The surface this binder covers is one face of a target helix, with a nearby strand and a few loop residues. Lysine and arginine make one end of the patch positively charged, while small side chains and aromatic rings fill out the rest. The target is a nuclear transport factor 2 family protein from Actinomycetota, possibly a single domain of it.

Target sequence: MDRSFFHRYLSAWGARDVDALMAFFTDDVVFRDTTTGHGATGSAKMRRFAEASFASYPDSHFELRTHVCDGTTFAMEWVMRPGDIPGVSFGRIIDGRIAEQRDYWDGRLLP

The starting design, a 94-residue minibinder: NEREEKLREFVERLRKESGMSPEEIREILKKFAEALENGDEDELIEAFKEFVKKMRKKGRYNPRFAWEFFSFFDEIFDDGFDSDVLDELRRFIR

Folding the sequences together gives this model.
């Protein structure tokens, strides 16, 4: 996957468009925010997780920094705005869709 | 049981930290109870949106607490109806 893919993916989070976002995931996706301990397994729970995230951070958007992807495993560095909160997503892609994602970000910025 | 105890802890934390009145807390808990009773995903999300909105309006919004609160109800929703939790919720709602 190239930079354009990760930019579109982060843009879907920033647009809070749940239908657009869910198209980036496999049906059996495993998503975990390791900083908060929250996550989702499977499409139905992932959709609810995304909606809760949109509600929790209604002004958030993500700026893509560095990324790497070997066609299957990816890592992307991003900054969440407002607040300039740096983070990294690590995961796996199957057939052009995200099957696994774990997020790591600066927990010192949690309230 | 474990879930009932956790619910009581959440309600106590709401009373101490959310800035919401007892009536506002009851209204929020009622919305979550209705979502669980109906098994309605949209109602669950709307209840959570209202919860976040009220805490932000009071200047007391804590995302970590909100996510813990949501996750608690989402697990119950995902597992299906839980009459013990609903009975405990009704105790707080009256």

The binder meets the target through its third and fourth helices and the loop between them. All structures here are computed, as is every verdict on whether binding rises, falls or holds; nothing is measured. Each step alters the working design, the best so far, and is compared with it.

We begin with S71I. The binder's S71, on helix 4, hydrogen bonds to H38 on the target's strand. The predicted binding call for S71I is no real change. Isoleucine rests against H38, so nonpolar contact may substitute for the hydrogen bond. The working design keeps serine.

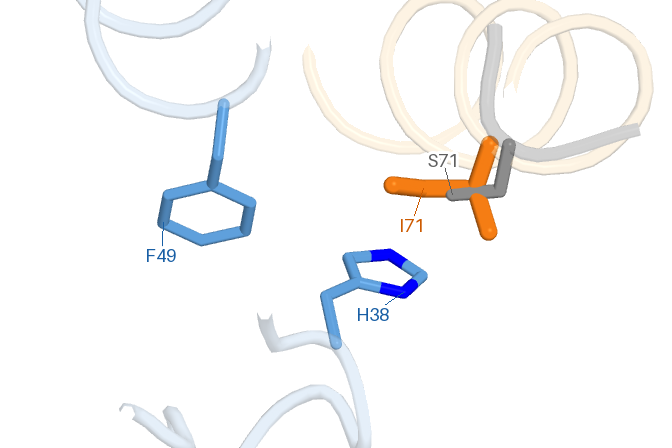
S71I beside target H38 and F49, with the old side chain gray, the new one orange and target residues blue, as in all close-ups. Throughout, dashed lines are the polar contacts of just the one model drawn; a bond that most other predictions lack is treated as absent in the text.

Step 2 combines W67T, F70H and D78K on helix 4. W67 lies against target H38, F49, A52, S53 and S56, hydrogen bonding to the last. F70 touches target R48 and A52, and D78 forms a salt bridge with R48. The model's output is greatly impaired binding, with no reliable placement of the binder. Lost nonpolar surface and a lysine facing arginine could both contribute. The set is dropped.

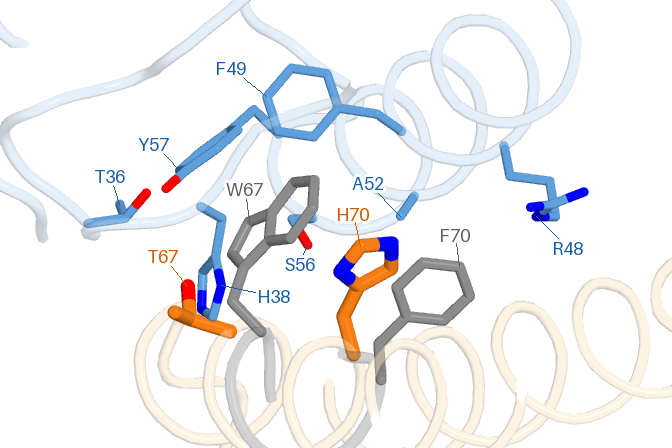
W67T and F70H near target H38, R48, F49, A52 and S56.

Step 3 makes Y61F and F77L. Y61, in the binder's loop, touches target S56 and hydrogen bonds to its backbone, while F77 on helix 4 leans on target R48. The expected consequence is roughly preserved binding. Both replacements keep their partners, although the hydrogen bonds from binder positions 61 and 67 to S56 disappear. Neither the hydroxyl at 61 nor the ring at 77 seems essential, but the pair is not adopted.

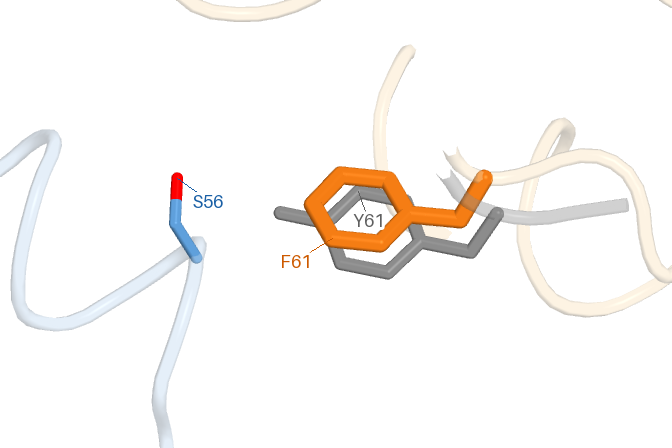
Y61F next to target S56.

Step 4 joins E41D, W67M and F70L. E41, on helix 3, lies against target R48, W67 spans the patch from H38 to S56, and F70 covers R48 and A52. The computed call is a large loss. D41 only grazes R48, M67 reaches target H38, A52 and S56, and L70 merely brushes A52 and S56. Shrinking all three side chains may leave the interface underfilled, though we cannot single one out. None is kept.

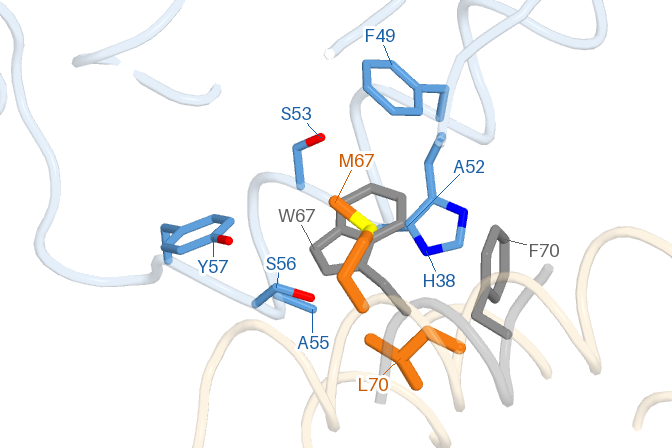
W67M and F70L among target H38, F49, A52 and S56.

Step 5 is D78W alone, replacing an aspartate paired with target R48. The model predicts severely impaired binding and finds no convincing bound arrangement. A bulky neutral ring probably suits this positive patch much less than a small acid does. D78 stays.

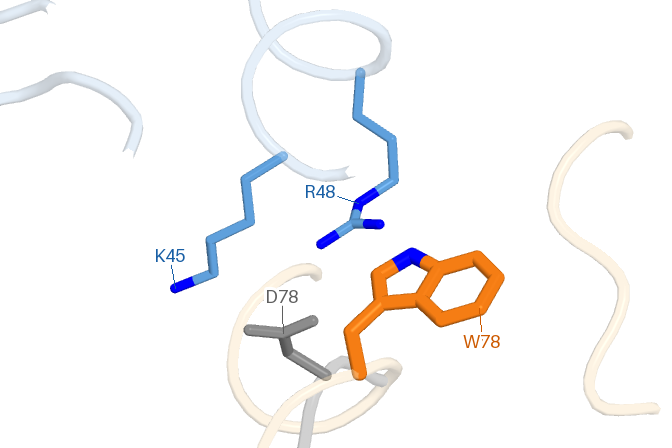
D78W near target K45 and R48.

Step 6 tries V52I, R64H and D78L. V52, on helix 3, just reaches target A55. R64, on helix 4, touches target L110, and D78 pairs with R48. The predicted consequence is much weaker binding. I52 settles against A55, H64 has no lasting partner, and L78 touches target K45 and R48 without offering a charge. Binder F70 also loses R48. Given step 5, the missing acid is a reasonable suspect, and the set is discarded.

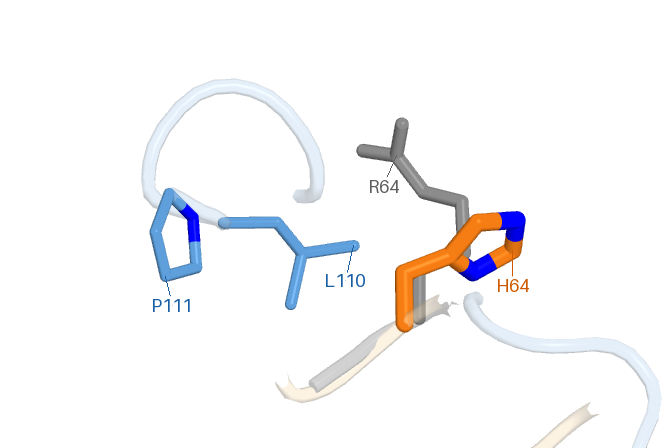
R64H near target L110 and P111.

Step 7 makes R64N, shortening the side chain that touches target L110. The computed binding call is essentially no change. Asparagine scarcely reaches L110, suggesting that this contact contributes little. The working design stays as it is.

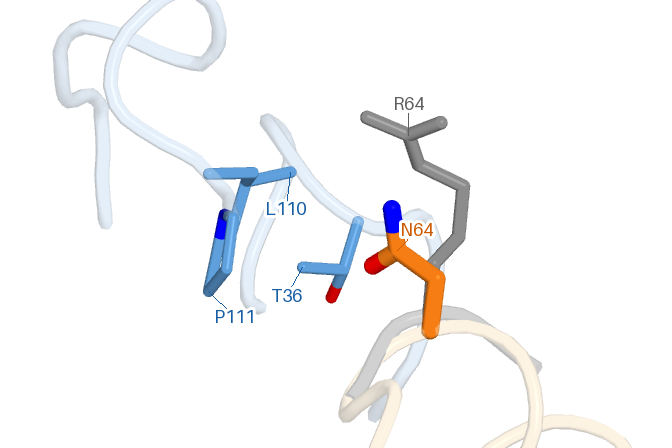
R64N with target T36, L110 and P111.

Step 8 is F70Y, which adds a hydroxyl to the ring lying against target R48 and A52. Model output: impaired binding. Y70 keeps A52 but loses R48, and binder W67 loses its hydrogen bond to S56. That bond also vanishes in steps 1 and 3 at no evident cost, so a poorer fit of the ring is the likelier cause. F70 remains.

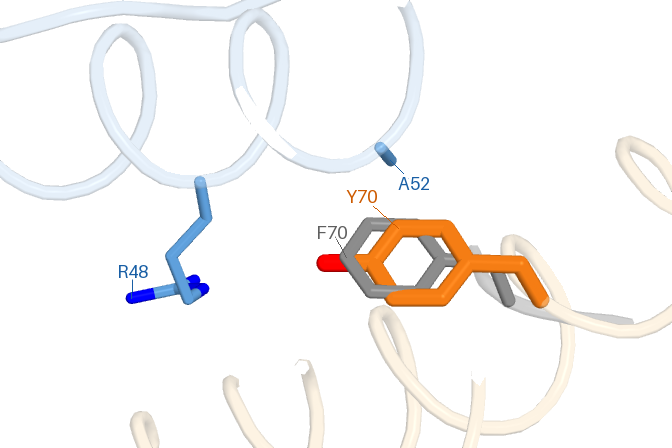
F70Y beside target R48 and A52.

Step 9 makes S71E, replacing the serine bonded to target H38. The expected consequence is binding preserved at about the same level. Glutamate both hydrogen bonds to H38 and lies against it, while binder R64 slips off L110. An acid appears to be tolerated here without advantage, and it is not carried forward.

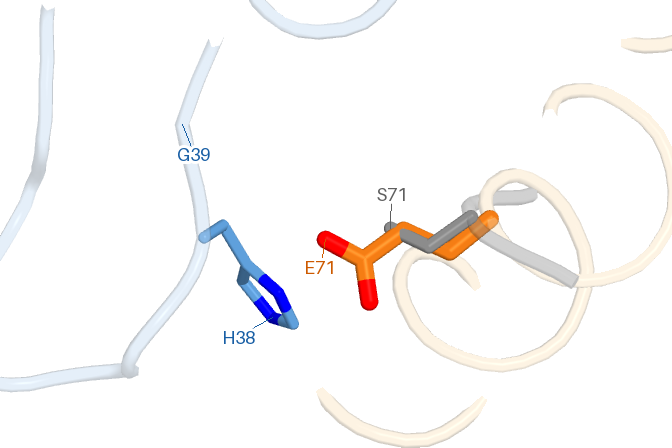
S71E beside target H38 and G39.

Step 10 replaces the same H38-bonded serine, this time by S71N. The predicted call is no appreciable change. Asparagine also keeps the hydrogen bond and adds contact with the ring. With nonpolar, acidic and amide side chains all faring alike, position 71 looks permissive. Serine stays.

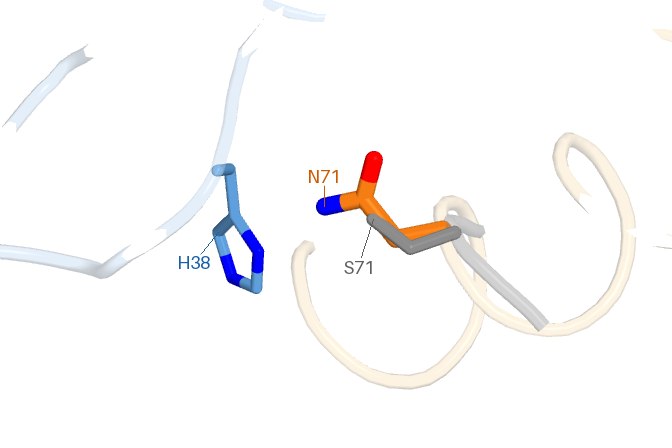
S71N next to target H38.

Step 11 combines R64Q, D74K and D78S. R64 touches target L110, D74 on helix 4 forms salt bridges with target K45 and R48, and D78 pairs with R48. The model returns sharply impaired binding and cannot place the binder with confidence. Removing both acids and facing the positive patch with lysine is a plausible cause, though untested apart from R64Q. All are dropped.

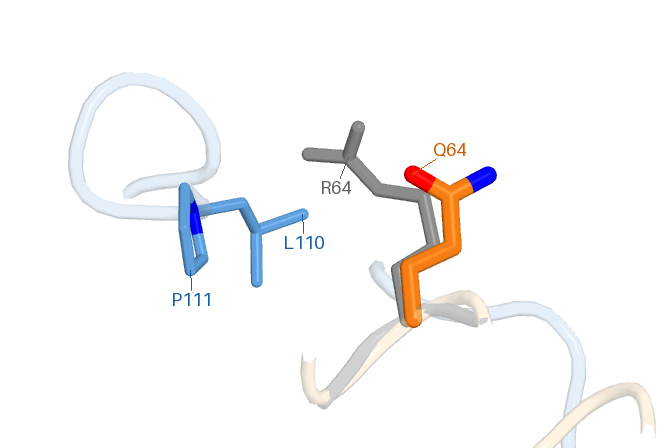
R64Q near target L110 and P111, with the variant laid onto the earlier design's pose.

Step 12 is F48Y. The binder's F48, on helix 3, covers target A52 and A55. The predicted consequence is strengthened binding. Tyrosine keeps both alanines and adds a hydrogen bond to target S56. Elsewhere, binder E41 gains a salt bridge with R48 and W67 reaches target Y57. That salt bridge also appears in steps that bring no benefit, so the new hydrogen bond is the better explanation. Compare step 8, where the same added hydroxyl finds no such partner. Y48 enters the working design.

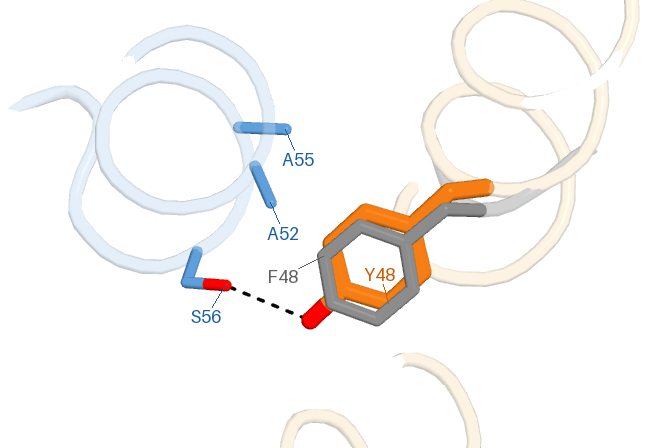
F48Y with target A52, A55 and S56.

Step 13 pairs W67H with D74W. W67 now stretches from target H38 to Y57, and D74 bridges K45 and R48. The computed call is a large loss, with no dependable bound structure. A smaller, more polar ring may fill the space at 67 poorly, and tryptophan cannot replace the charge at 74. Neither is kept.

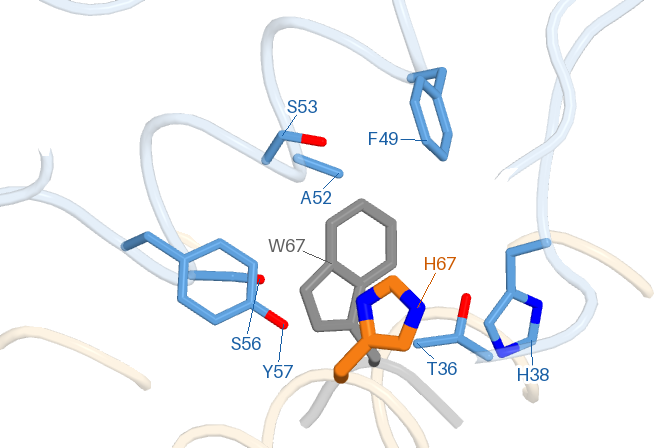
W67H amid target H38, F49, A52, S53, S56 and Y57.

Step 14 makes W67Q, D74E and F77D. W67 holds that same broad patch, D74 pairs with target K45 and R48, and F77 leans on R48. The model predicts heavily impaired binding. Q67 touches only target S56 and Y57, hydrogen bonding to the latter. E74 pairs with R48 but misses K45, and D77 finds no stable partner. Binder I45 also loses R48, and binder R56 trades the backbone of S56 for target D59. Extra negative charge apparently cannot make up for lost fit, and the set is discarded.

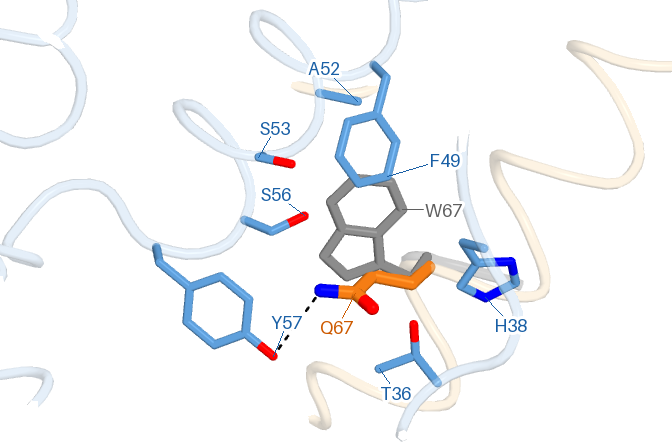
W67Q amid target H38, F49, A52, S56 and Y57.

Step 15 combines R64N and W67M. R64 touches target L110, while W67 covers H38, F49, A52, S53, S56 and Y57. The expected consequence is stronger binding. N64 lies against L110 and M67 against H38, F49, A52 and S56, while binder R56 loses its backbone hydrogen bond. These contacts do not explain the gain, though flexible, nonpolar methionine may fit comfortably here. R64N was neutral in an earlier background, but W67M is never tested alone, so credit stays with the pair. Unlike in step 4, methionine now has F70 and Y48 nearby. Both changes are carried forward.

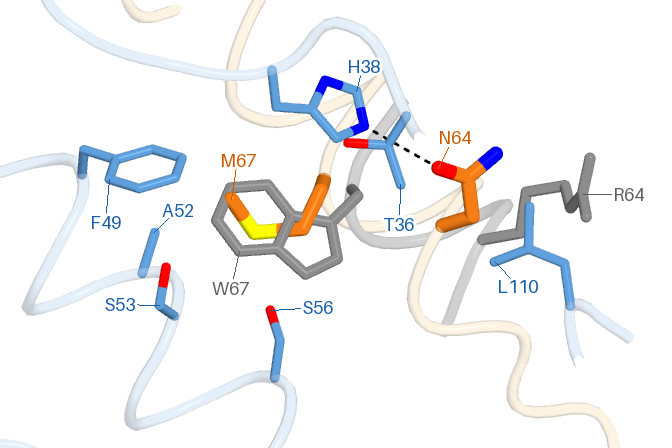
W67M and R64N with target H38, F49, A52, S56 and L110.

Step 16 is D74Q, which puts a neutral amide in place of the acid bridging target K45 and R48. The predicted binding call is a loss. Glutamine touches R48 and hydrogen bonds to it, but both salt bridges are gone. This points to charge pairing as the job of position 74, and D74 stays.

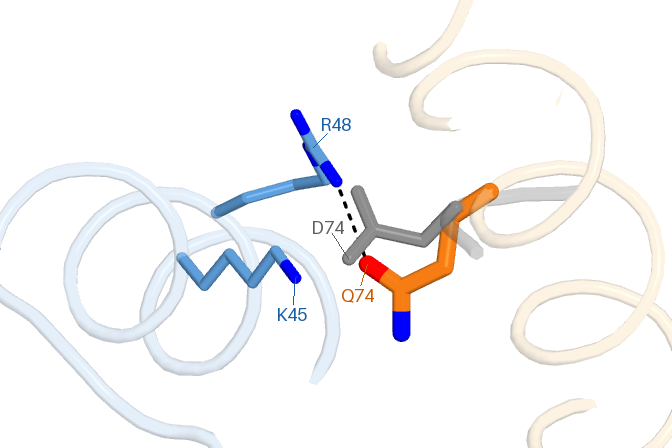
D74Q facing target K45 and R48.

Step 17 makes E41D, E68D and S71I. E41 now forms a salt bridge with target R48, E68 on helix 4 rests against target H38, and S71 only skims H38. Model output: improved binding. D41 keeps the salt bridge, D68 hydrogen bonds to H38, and I71 lies against that ring. Binder R56 regains the backbone of S56, and M67 shifts from S56 to S53. Closer engagement of H38 may explain the gain, but no change is isolated in this background. All three are kept.

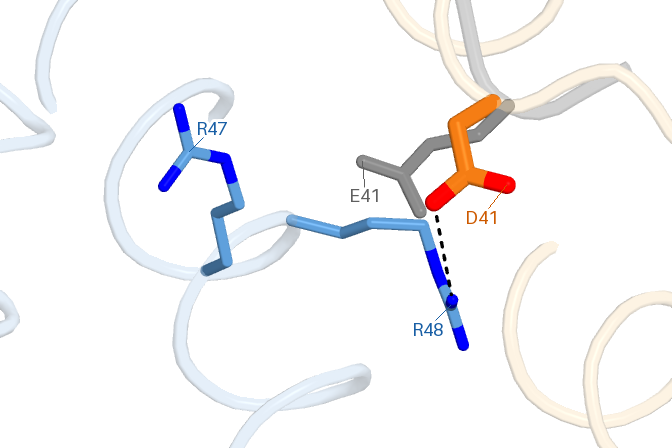
E41D near target R47 and R48.

This gives the best design overall, carrying E41D, F48Y, R64N, W67M, E68D and S71I. It is predicted to bind far better than the start, with a confidently modelled interface.

Final sequence: NEREEKLREFVERLRKESGMSPEEIREILKKFAEALENGDDDELIEAYKEFVKKMRKKGRYNPNFAMDFFIFFDEIFDDGFDSDVLDELRRFIR

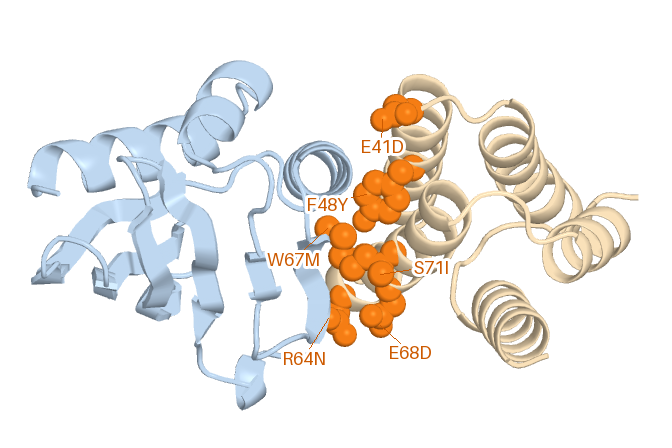
The final complex, with the target pale blue, the binder pale orange and the side chains that differ from the start as orange spheres.

What, then, does this target want? At its K45 and R48, the predictions favor short acids at binder positions 74 and 78, supported by an acid at 41 and nonpolar contact from I45 and position 77. Over target A52 and A55, they favor phenylalanine at binder position 70 and tyrosine at 48, whose hydroxyl reaches target S56. Position 67 does best with a sizeable nonpolar side chain against target H38, F49 and A52, methionine in the best design. Aspartate at 68 with isoleucine at 71 suits H38, although 71 accepts several chemistries and 64 does not need its arginine.

The predictions argue against neutralizing or reversing the charge at 74 or 78 and against adding a hydroxyl at 70. Polar replacements at 67 and smaller side chains at 70 also look unpromising, though they appear only alongside other changes.